# Side-chain replacements in a minibinder against a DUF4873 protein

The target is a DUF4873 domain-containing protein from Streptomyces.

Target sequence: MTTYQGPVTVVADDVDVTMQADLSVAKEGHWGGRLSDYEDADMFKVLASDSALMRLPDGKQGRFVLEGKLAPGQTAMGVLGSGPAPF

Starting binder: SNEVTVKAVKAITENKAEISDYYLQMLAGELTEQQVIEKTEPVVRGTFPGLSLLELKQIVAVIMIILKKLKN

A model of the two together, with the target as the first chain:
Amino acid sequence: MTTYQGPVTVVADDVDVTMQADLSVAKEGHWGGRLSDYEDADMFKVLASDSALMRLPDGKQGRFVLEGKLAPGQTAMGVLGSGPAPF
Amino acid sequence: SNEVTVKAVKAITENKAEISDYYLQMLAGELTEQQVIEKTEPVVRGTFPGLSLLELKQIVAVIMIILKKLKN
């Protein structure tokens, strides 16, 4: 099981910001996890965009969608990755 | 990046507790999507006084798109 814990750069239409990621790869090669340390406005901009990309410090990239429920005290959002894991 | 999306993001960000409550009620089956739209319209109008009806509907539509991406 491969994991990554650390900073990622999240890129979407009007977003290019660093967040904290906690990611893993399942046996089937599906990858995902959680993003945290973000401003709510940036997260909503990601949700409003047609595509979102995360870039790891070594330059590897992966496309993803956010998942989870909107809650008042929420400090992290789920990530469902597309394609190969970037870690 | 367009003006409608910027306003939708601002409205959700400034009213997160109220809008999230409506969305949670929809997920629980307590409100229909139309009821969430109707409850969200006065919140947007309060955030941006003076919107035209068209602008209001466009902003709420983007809000609903954002909320639906958070389903599940």
């Amino acid at each position: 099981m491969t994991t990554y814990q650390g900073p990622v750069t999240v890129v979407a239409d009007d977003v290019d910001v660093t967040m904290q990621a906690d990611l893993s790869v399942a046996k089937e090669g599906h990858w995902g996890g959680r993003l945290s340390d973000y401003e709510d406005a940036d997260m909503f901009k990601v949700l409003a965009s047609d595509s979102a990309l995360m870039r790891l410090p070594d330059g590897k990239q992966g496309r993803f969608v956010l998942e989870g429920k909107l809650a008042p005290g929420q400090t992290a959002m789920g990530v469902l990755g597309s394609g190969p894991a970037p870690f | 990046s367009n003006e409608v999306t910027v306003k939708a993001v601002k409205a959700i960000t400034e009213n997160k507790a109220e809008i999230s409550d409506y969305y949670l009620q929809m997920l629980a089956g307590e409100l229909t999507e139309q009821q969430v739209i109707e409850k969200t319209e006065p919140v947007v109008r309060g955030t941006f006084p003076g919107l035209s009806l068209l602008e209001l509907k466009q902003i709420v539509a983007v809000i609903m798109i954002i909320l639906k991406k958070l389903k599940n």

All structures and binding effects described here are computed, not measured.

## K69G and L70D

The starting binder, our first lead, has no reliable placement on the target, so the contacts of its helix 3 residues Lys69 and Leu70 are unknown. In the prediction, K69G with L70D seems unfavorable to binding. The mutant cannot be placed either, though glycine and aspartate may weaken the helix.

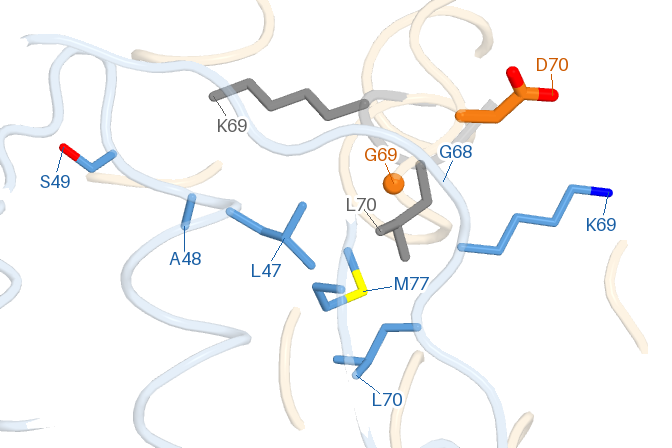
K69G and L70D near target Leu47, Ser49 and Lys69, with old side chains gray, new ones orange and target residues blue. These views use one predicted model apiece and draw its polar contacts as dashes; a bond that most other predictions lack is treated as absent in the text.

## V9N, L24F and I66L

These replacements change binder Val9 and Leu24 in helix 1 and Ile66 in helix 3, none with known partners. Against the target, this form is predicted to perform worse than the current lead. Its position stays uncertain, so contacts offer no explanation.

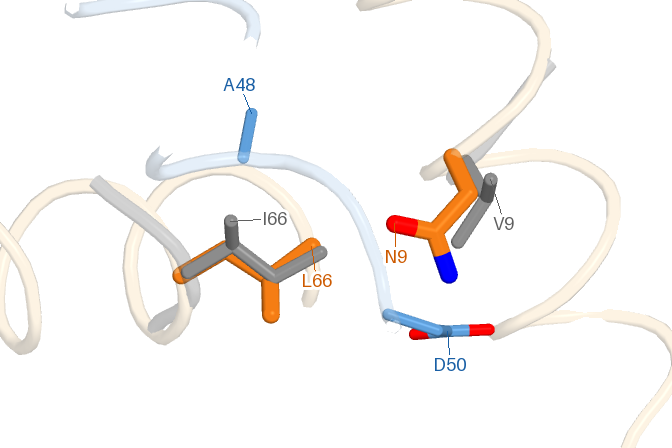
V9N and I66L, superimposed near target Ala48 and Asp50.

## V9L, I12Y and I66F

Binder Val9, Ile12 and Ile66, still without assigned contacts, all become larger. The computed outcome, compared with the current lead, is a loss. Extra bulk may be responsible, but no dependable complex shows it.

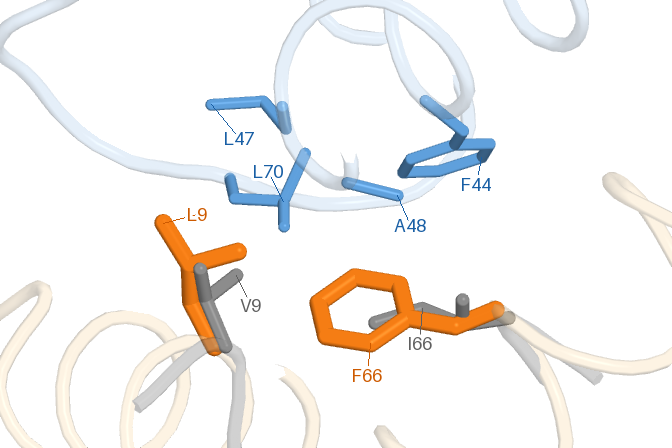
V9L and I66F, superimposed near target Phe44, Leu47 and Ala48.

## K16W and A17R

Binder Lys16 and Ala17 lie in helix 1, their partners unknown. K16W with A17R is expected to leave affinity about the same. Trp16 rests against target Phe44 and Pro72, while Arg17 finds no lasting partner. The starting binder remains the current lead.

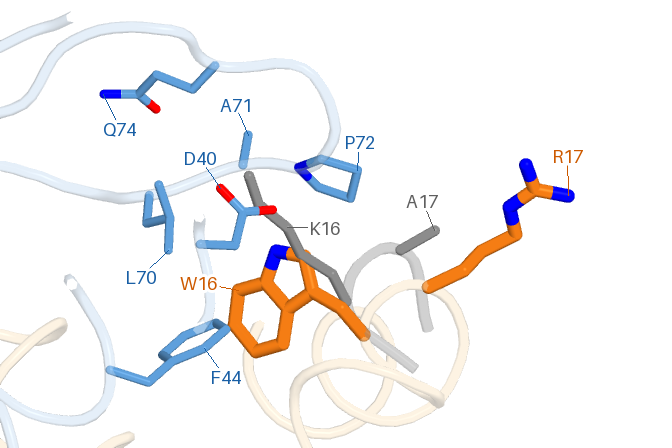
K16W and A17R with target Asp40, Phe44 and Pro72.

## N2K and I12L

The binder is altered in helix 1 at Asn2 and Ile12, neither with defined contacts. Its predicted grip is greatly tightened. Lys2 forms a salt bridge with target Asp14, and Leu12 lies against target Phe44. Charge pairing and a better hydrophobic fit may both contribute. This mutant becomes the current lead.

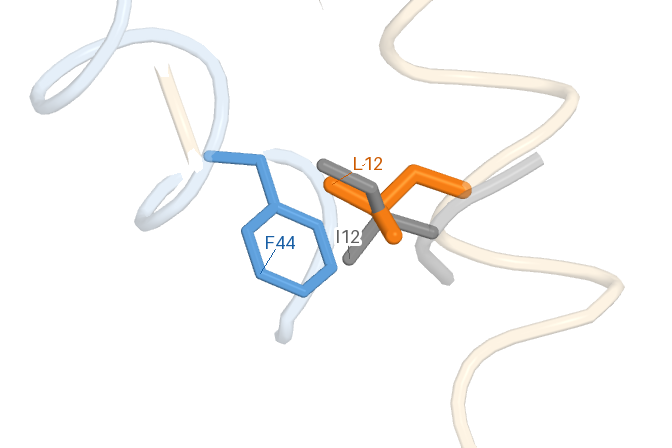
I12L beside target Phe44.

## S20D and K69M

Binder Ser20, in helix 1, touches target Leu70. Binder Lys69 leans on target Leu47 and hydrogen-bonds to the backbone there and at Ser49. With both replaced, the mutant is predicted to bind far less strongly than the current lead. It has no reliable placement, perhaps partly because methionine cannot donate lysine's hydrogen bonds.

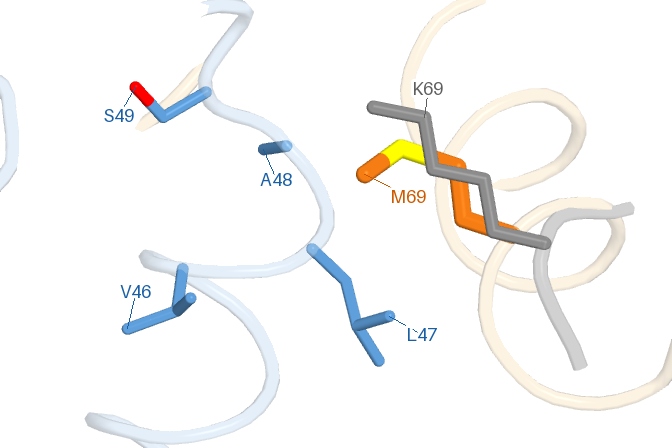
K69M overlaid on the current lead's pose, near target Leu47 and Ser49.

## Q34E, F48V and K71Y

Binder Gln34 in helix 2 and Phe48 in a loop make no lasting target contact, while Lys71 in helix 3 grazes target Gly68. Placed in the current lead, the three replacements seem favorable to predicted binding.

Tyr71 lies against target Lys69, and binder Asn72 gains a hydrogen bond to the backbone of target Glu67. Binder Ser20 and Leu70 release target Leu70, and binder Leu70 also leaves target Met77. Trading a positive charge for a ring beside a target lysine plausibly helps, although K71Y is not tested alone. All three are carried forward.

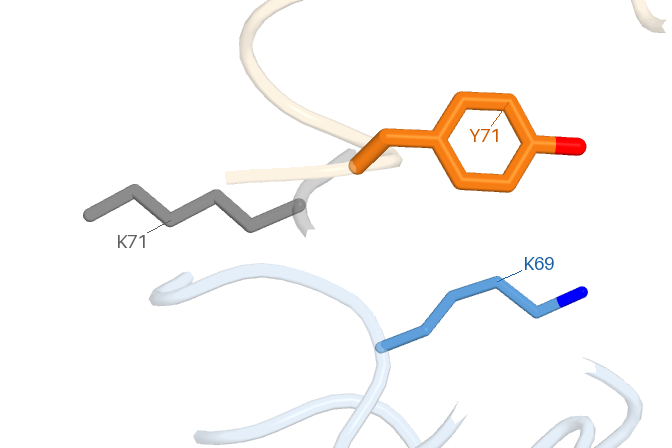
K71Y, superimposed beside target Lys69.

## L12R and I66T

Binder Leu12 touches target Phe44, and binder Ile66 covers target Phe44, Leu47 and Ala48. The L12R, I66T form is predicted to perform far worse than the current lead. No dependable complex emerges, and charged or polar groups probably suit this hydrophobic patch poorly.

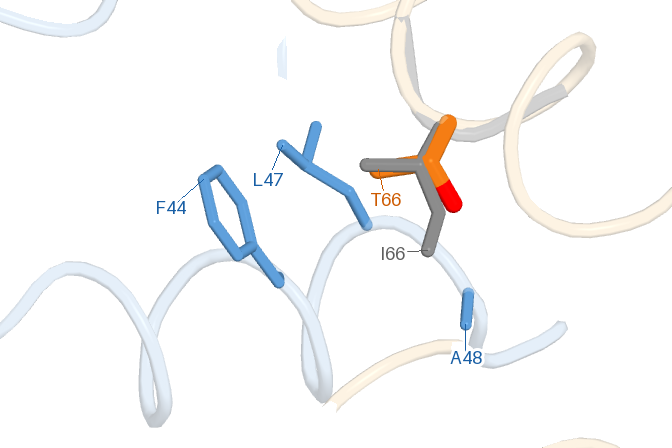
I66T overlaid on the current lead's pose, near target Phe44, Leu47 and Ala48.

## V9Y, I66V and N72R

Binder Val9 meets target Ala41, Phe44 and Lys45, Ile66 covers the hydrophobic patch, and the terminal Asn72 bonds to target Glu67. Relative to the current lead, the computed outcome of replacing all three is a large loss. The binder's placement becomes uncertain. Crowding by tyrosine, a gap left by valine or a lost hydrogen bond could each contribute.

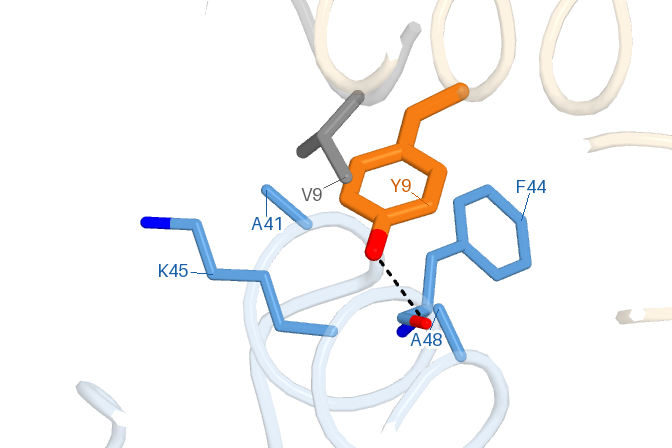
V9Y with target Ala41, Phe44, Lys45 and Ala48.

## I66M and K69M

Binder Ile66 and Lys69 both touch target Leu47, the lysine also bonding to its backbone. Methionine at both positions is expected to lower affinity sharply. The mutant cannot be positioned reliably, which suggests that hydrophobicity alone cannot supply the shape and hydrogen bonding of this pair.

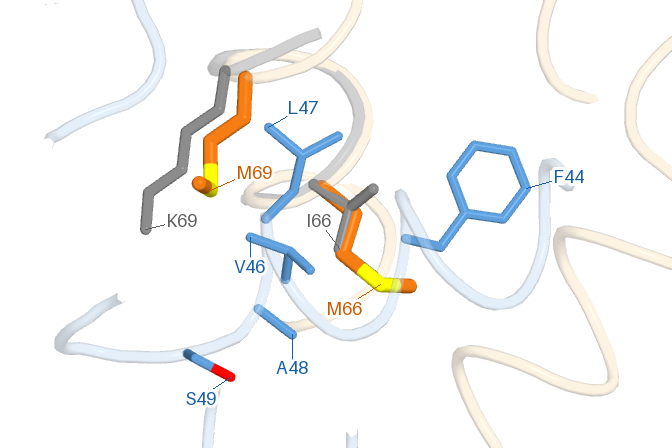
I66M and K69M overlaid on the current lead's pose, near target Phe44, Leu47 and Ser49.

## K2H, K69H and L70A

Binder Lys2 pairs with target Asp14, and binder Lys69 bonds to target Leu47. Binder Leu70 touches target Leu47 and Lys69, sharing a backbone hydrogen bond with the latter. Altering all three greatly loosens the modelled grip.

Both histidines hydrogen-bond to the old partners, but the salt bridge disappears. Ala70 touches target Leu47 and Leu70, and its backbone bond shifts to target Gly68. Binder Tyr71 gains target Leu70, while binder Lys16 leaves target Asp40 and Asn72 loses its bond. The lost charge and rearranged tail probably outweigh the additions.

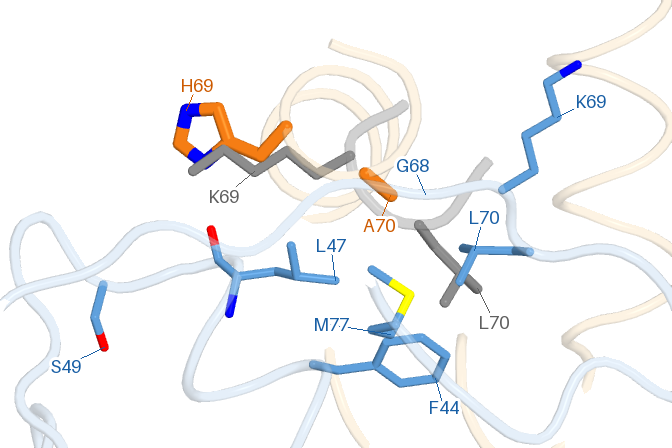
K69H and L70A with target Leu47, Gly68, Lys69 and Leu70.

## T13A and N72S

Binder Thr13, in helix 1, touches target Ala41 and Phe44, and Asn72 bonds to target Glu67. This mutant is predicted to bind less strongly than the current lead. Ala13 keeps both partners, but Ser72 only brushes target Gly68 and Lys69, and binder Leu70 trades contact with target Lys69 for target Leu70. Serine may be too short to keep the hydrogen bond.

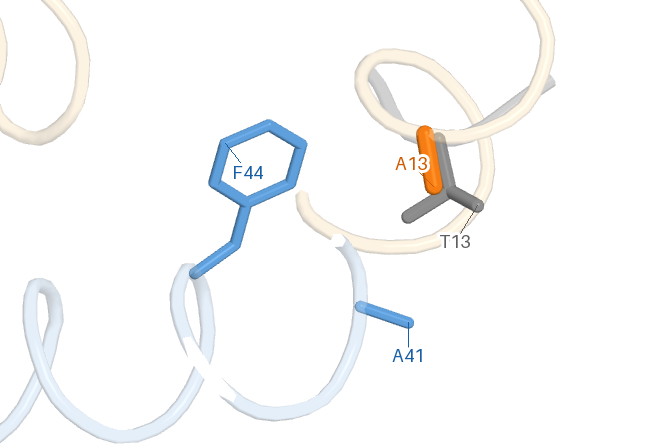
T13A with target Ala41 and Phe44.

## L12F and N72S

Binder Leu12 contacts target Phe44, and Asn72 holds the backbone of target Glu67. In the current lead, L12F with N72S seems strongly unfavorable to predicted binding. Phe12 still meets target Phe44, but Ser72 only skims target Glu67 and Gly68. Binder Lys16 leaves target Asp40, while binder Leu70 and Tyr71 reach target Leu70. The previous mutant shares N72S and suffers less, suggesting that the larger ring carries its own cost.

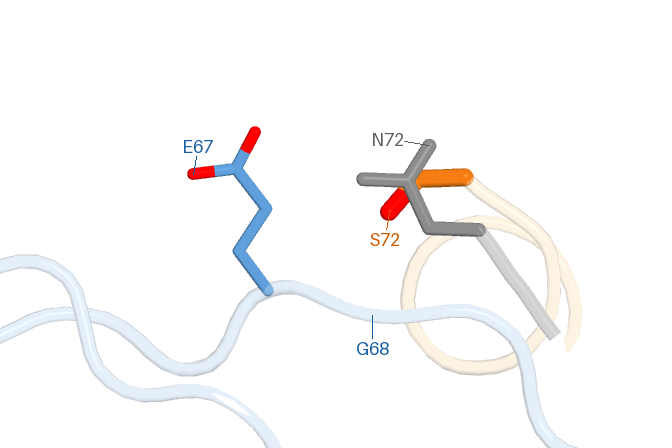
N72S with target Glu67 and Gly68.

## L12E and L70F

Binder Leu12 sits against target Phe44, and binder Leu70 against target Leu47 and Lys69. The L12E, L70F form is predicted to perform far worse than the current lead. It has no trustworthy placement, possibly because burying glutamate against an aromatic ring is costly.

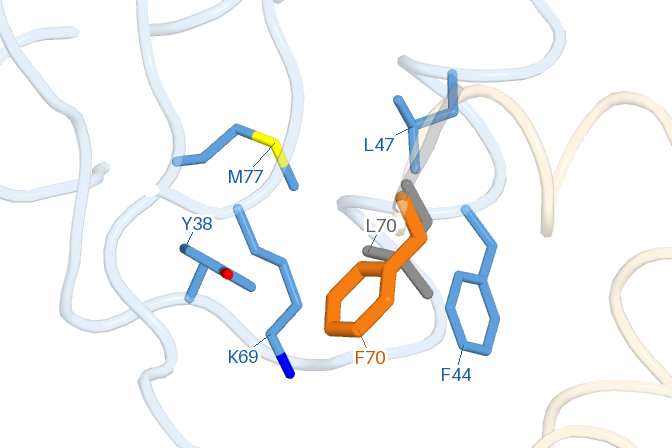
L70F overlaid on the current lead's pose, near target Phe44, Leu47, Lys69 and Met77.

## K2H and L12W

Binder Lys2 and Leu12 engage target Asp14 and Phe44, respectively. With the current lead as reference, the computed outcome for K2H with L12W is a large loss. The complex is no longer well defined. Histidine, mostly neutral, probably pairs less well with aspartate, and tryptophan may be too bulky.

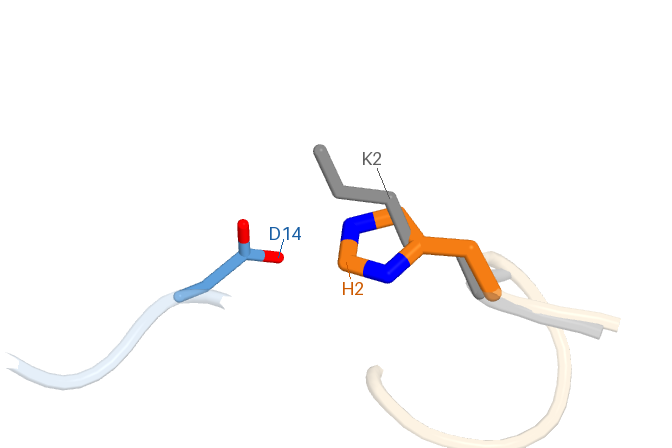
K2H overlaid on the current lead's pose, beside target Asp14.

## I66T and L70F

Binder Ile66 spans target Phe44, Leu47 and Ala48, while binder Leu70 meets target Leu47 and Lys69. I66T with L70F is expected to lower affinity.

Thr66 keeps only target Phe44. Phe70 retains leucine's contacts and adds target Asp40, Met43, Phe44 and Met77, but binder Val9 loses target Ala41 and binder Thr13 loses target Phe44. The ring may gain ground at helix 1's expense. Each replacement fares worse when paired instead with a charge at binder position 12, which points to that site's sensitivity.

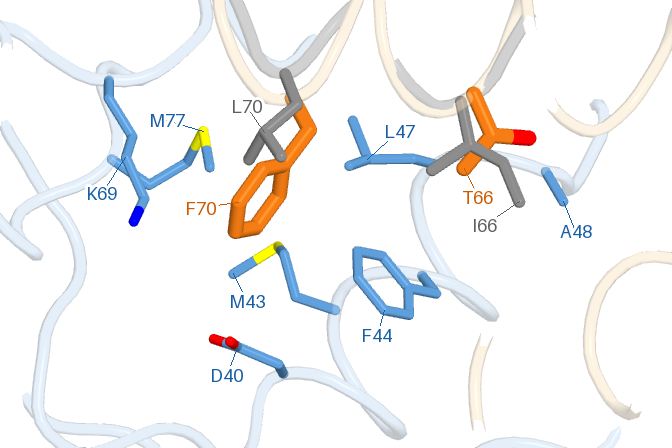
I66T and L70F with target Met43, Phe44, Leu47, Ala48 and Met77.

## V6D and V48F

Neither binder Val6 in helix 1 nor Val48 in the loop contacts the target consistently. The binder is altered by V6D and the return of Phe48, and its predicted grip is tightened. Phe48 still has no regular partner, and Asp6 approaches the like-charged target Asp14, so the contacts do not explain the gain. Both replacements are kept.

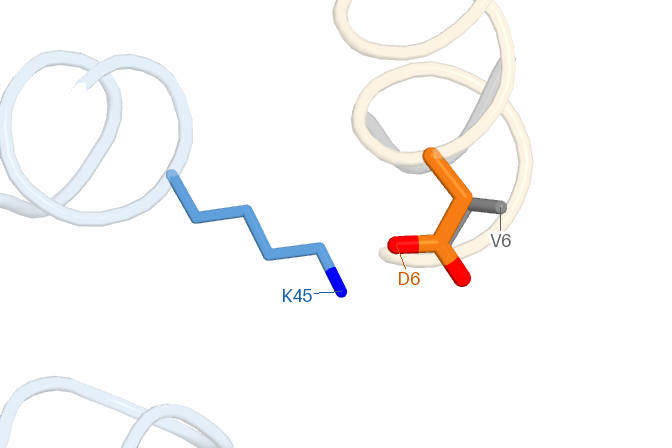
V6D with target Lys45.

## The resulting design

This last mutant is the best overall and is predicted to bind far better than the start, with a confidently modelled interface. It carries N2K, V6D, I12L, Q34E and K71Y.

Final binder: SKEVTDKAVKALTENKAEISDYYLQMLAGELTEEQVIEKTEPVVRGTFPGLSLLELKQIVAVIMIILKKLYN

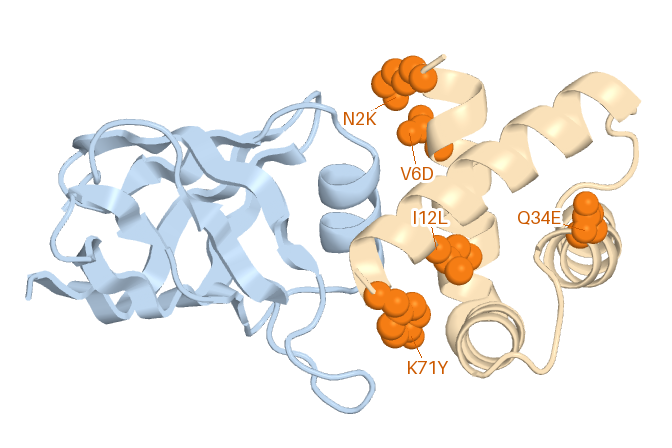
The final complex, with the target pale blue, the binder pale orange and side chains that differ from the start as orange spheres.

## What this target wants from a binder

The predictions favor closely fitted, moderately sized side chains around target Phe44 and its helical neighbors. Binder Val9, Leu12 and Thr13 supply these from helix 1, and Ile66 and Leu70 from helix 3.

Around that core, they favor binder Lys2 and Lys16 for salt bridges to target Asp14 and Asp40, although Lys16 appears replaceable in the starting binder. They also favor hydrogen bonds to the target's backbone: binder Lys69 to target Leu47 and Ser49, binder Leu70's backbone to target Lys69, and binder Asn72 to target Glu67. Binder Tyr71 adds a ring against target Lys69.

Because every mutant combines replacements, rules for single positions remain inferences. The predictions argue against charged or aromatic residues at binder position 12, reshaping its Val9, Ile66 or Leu70, and giving up its Lys2, Lys69 or Asn72. They favor keeping both helices seated together over enlarging one side chain to touch more of the target.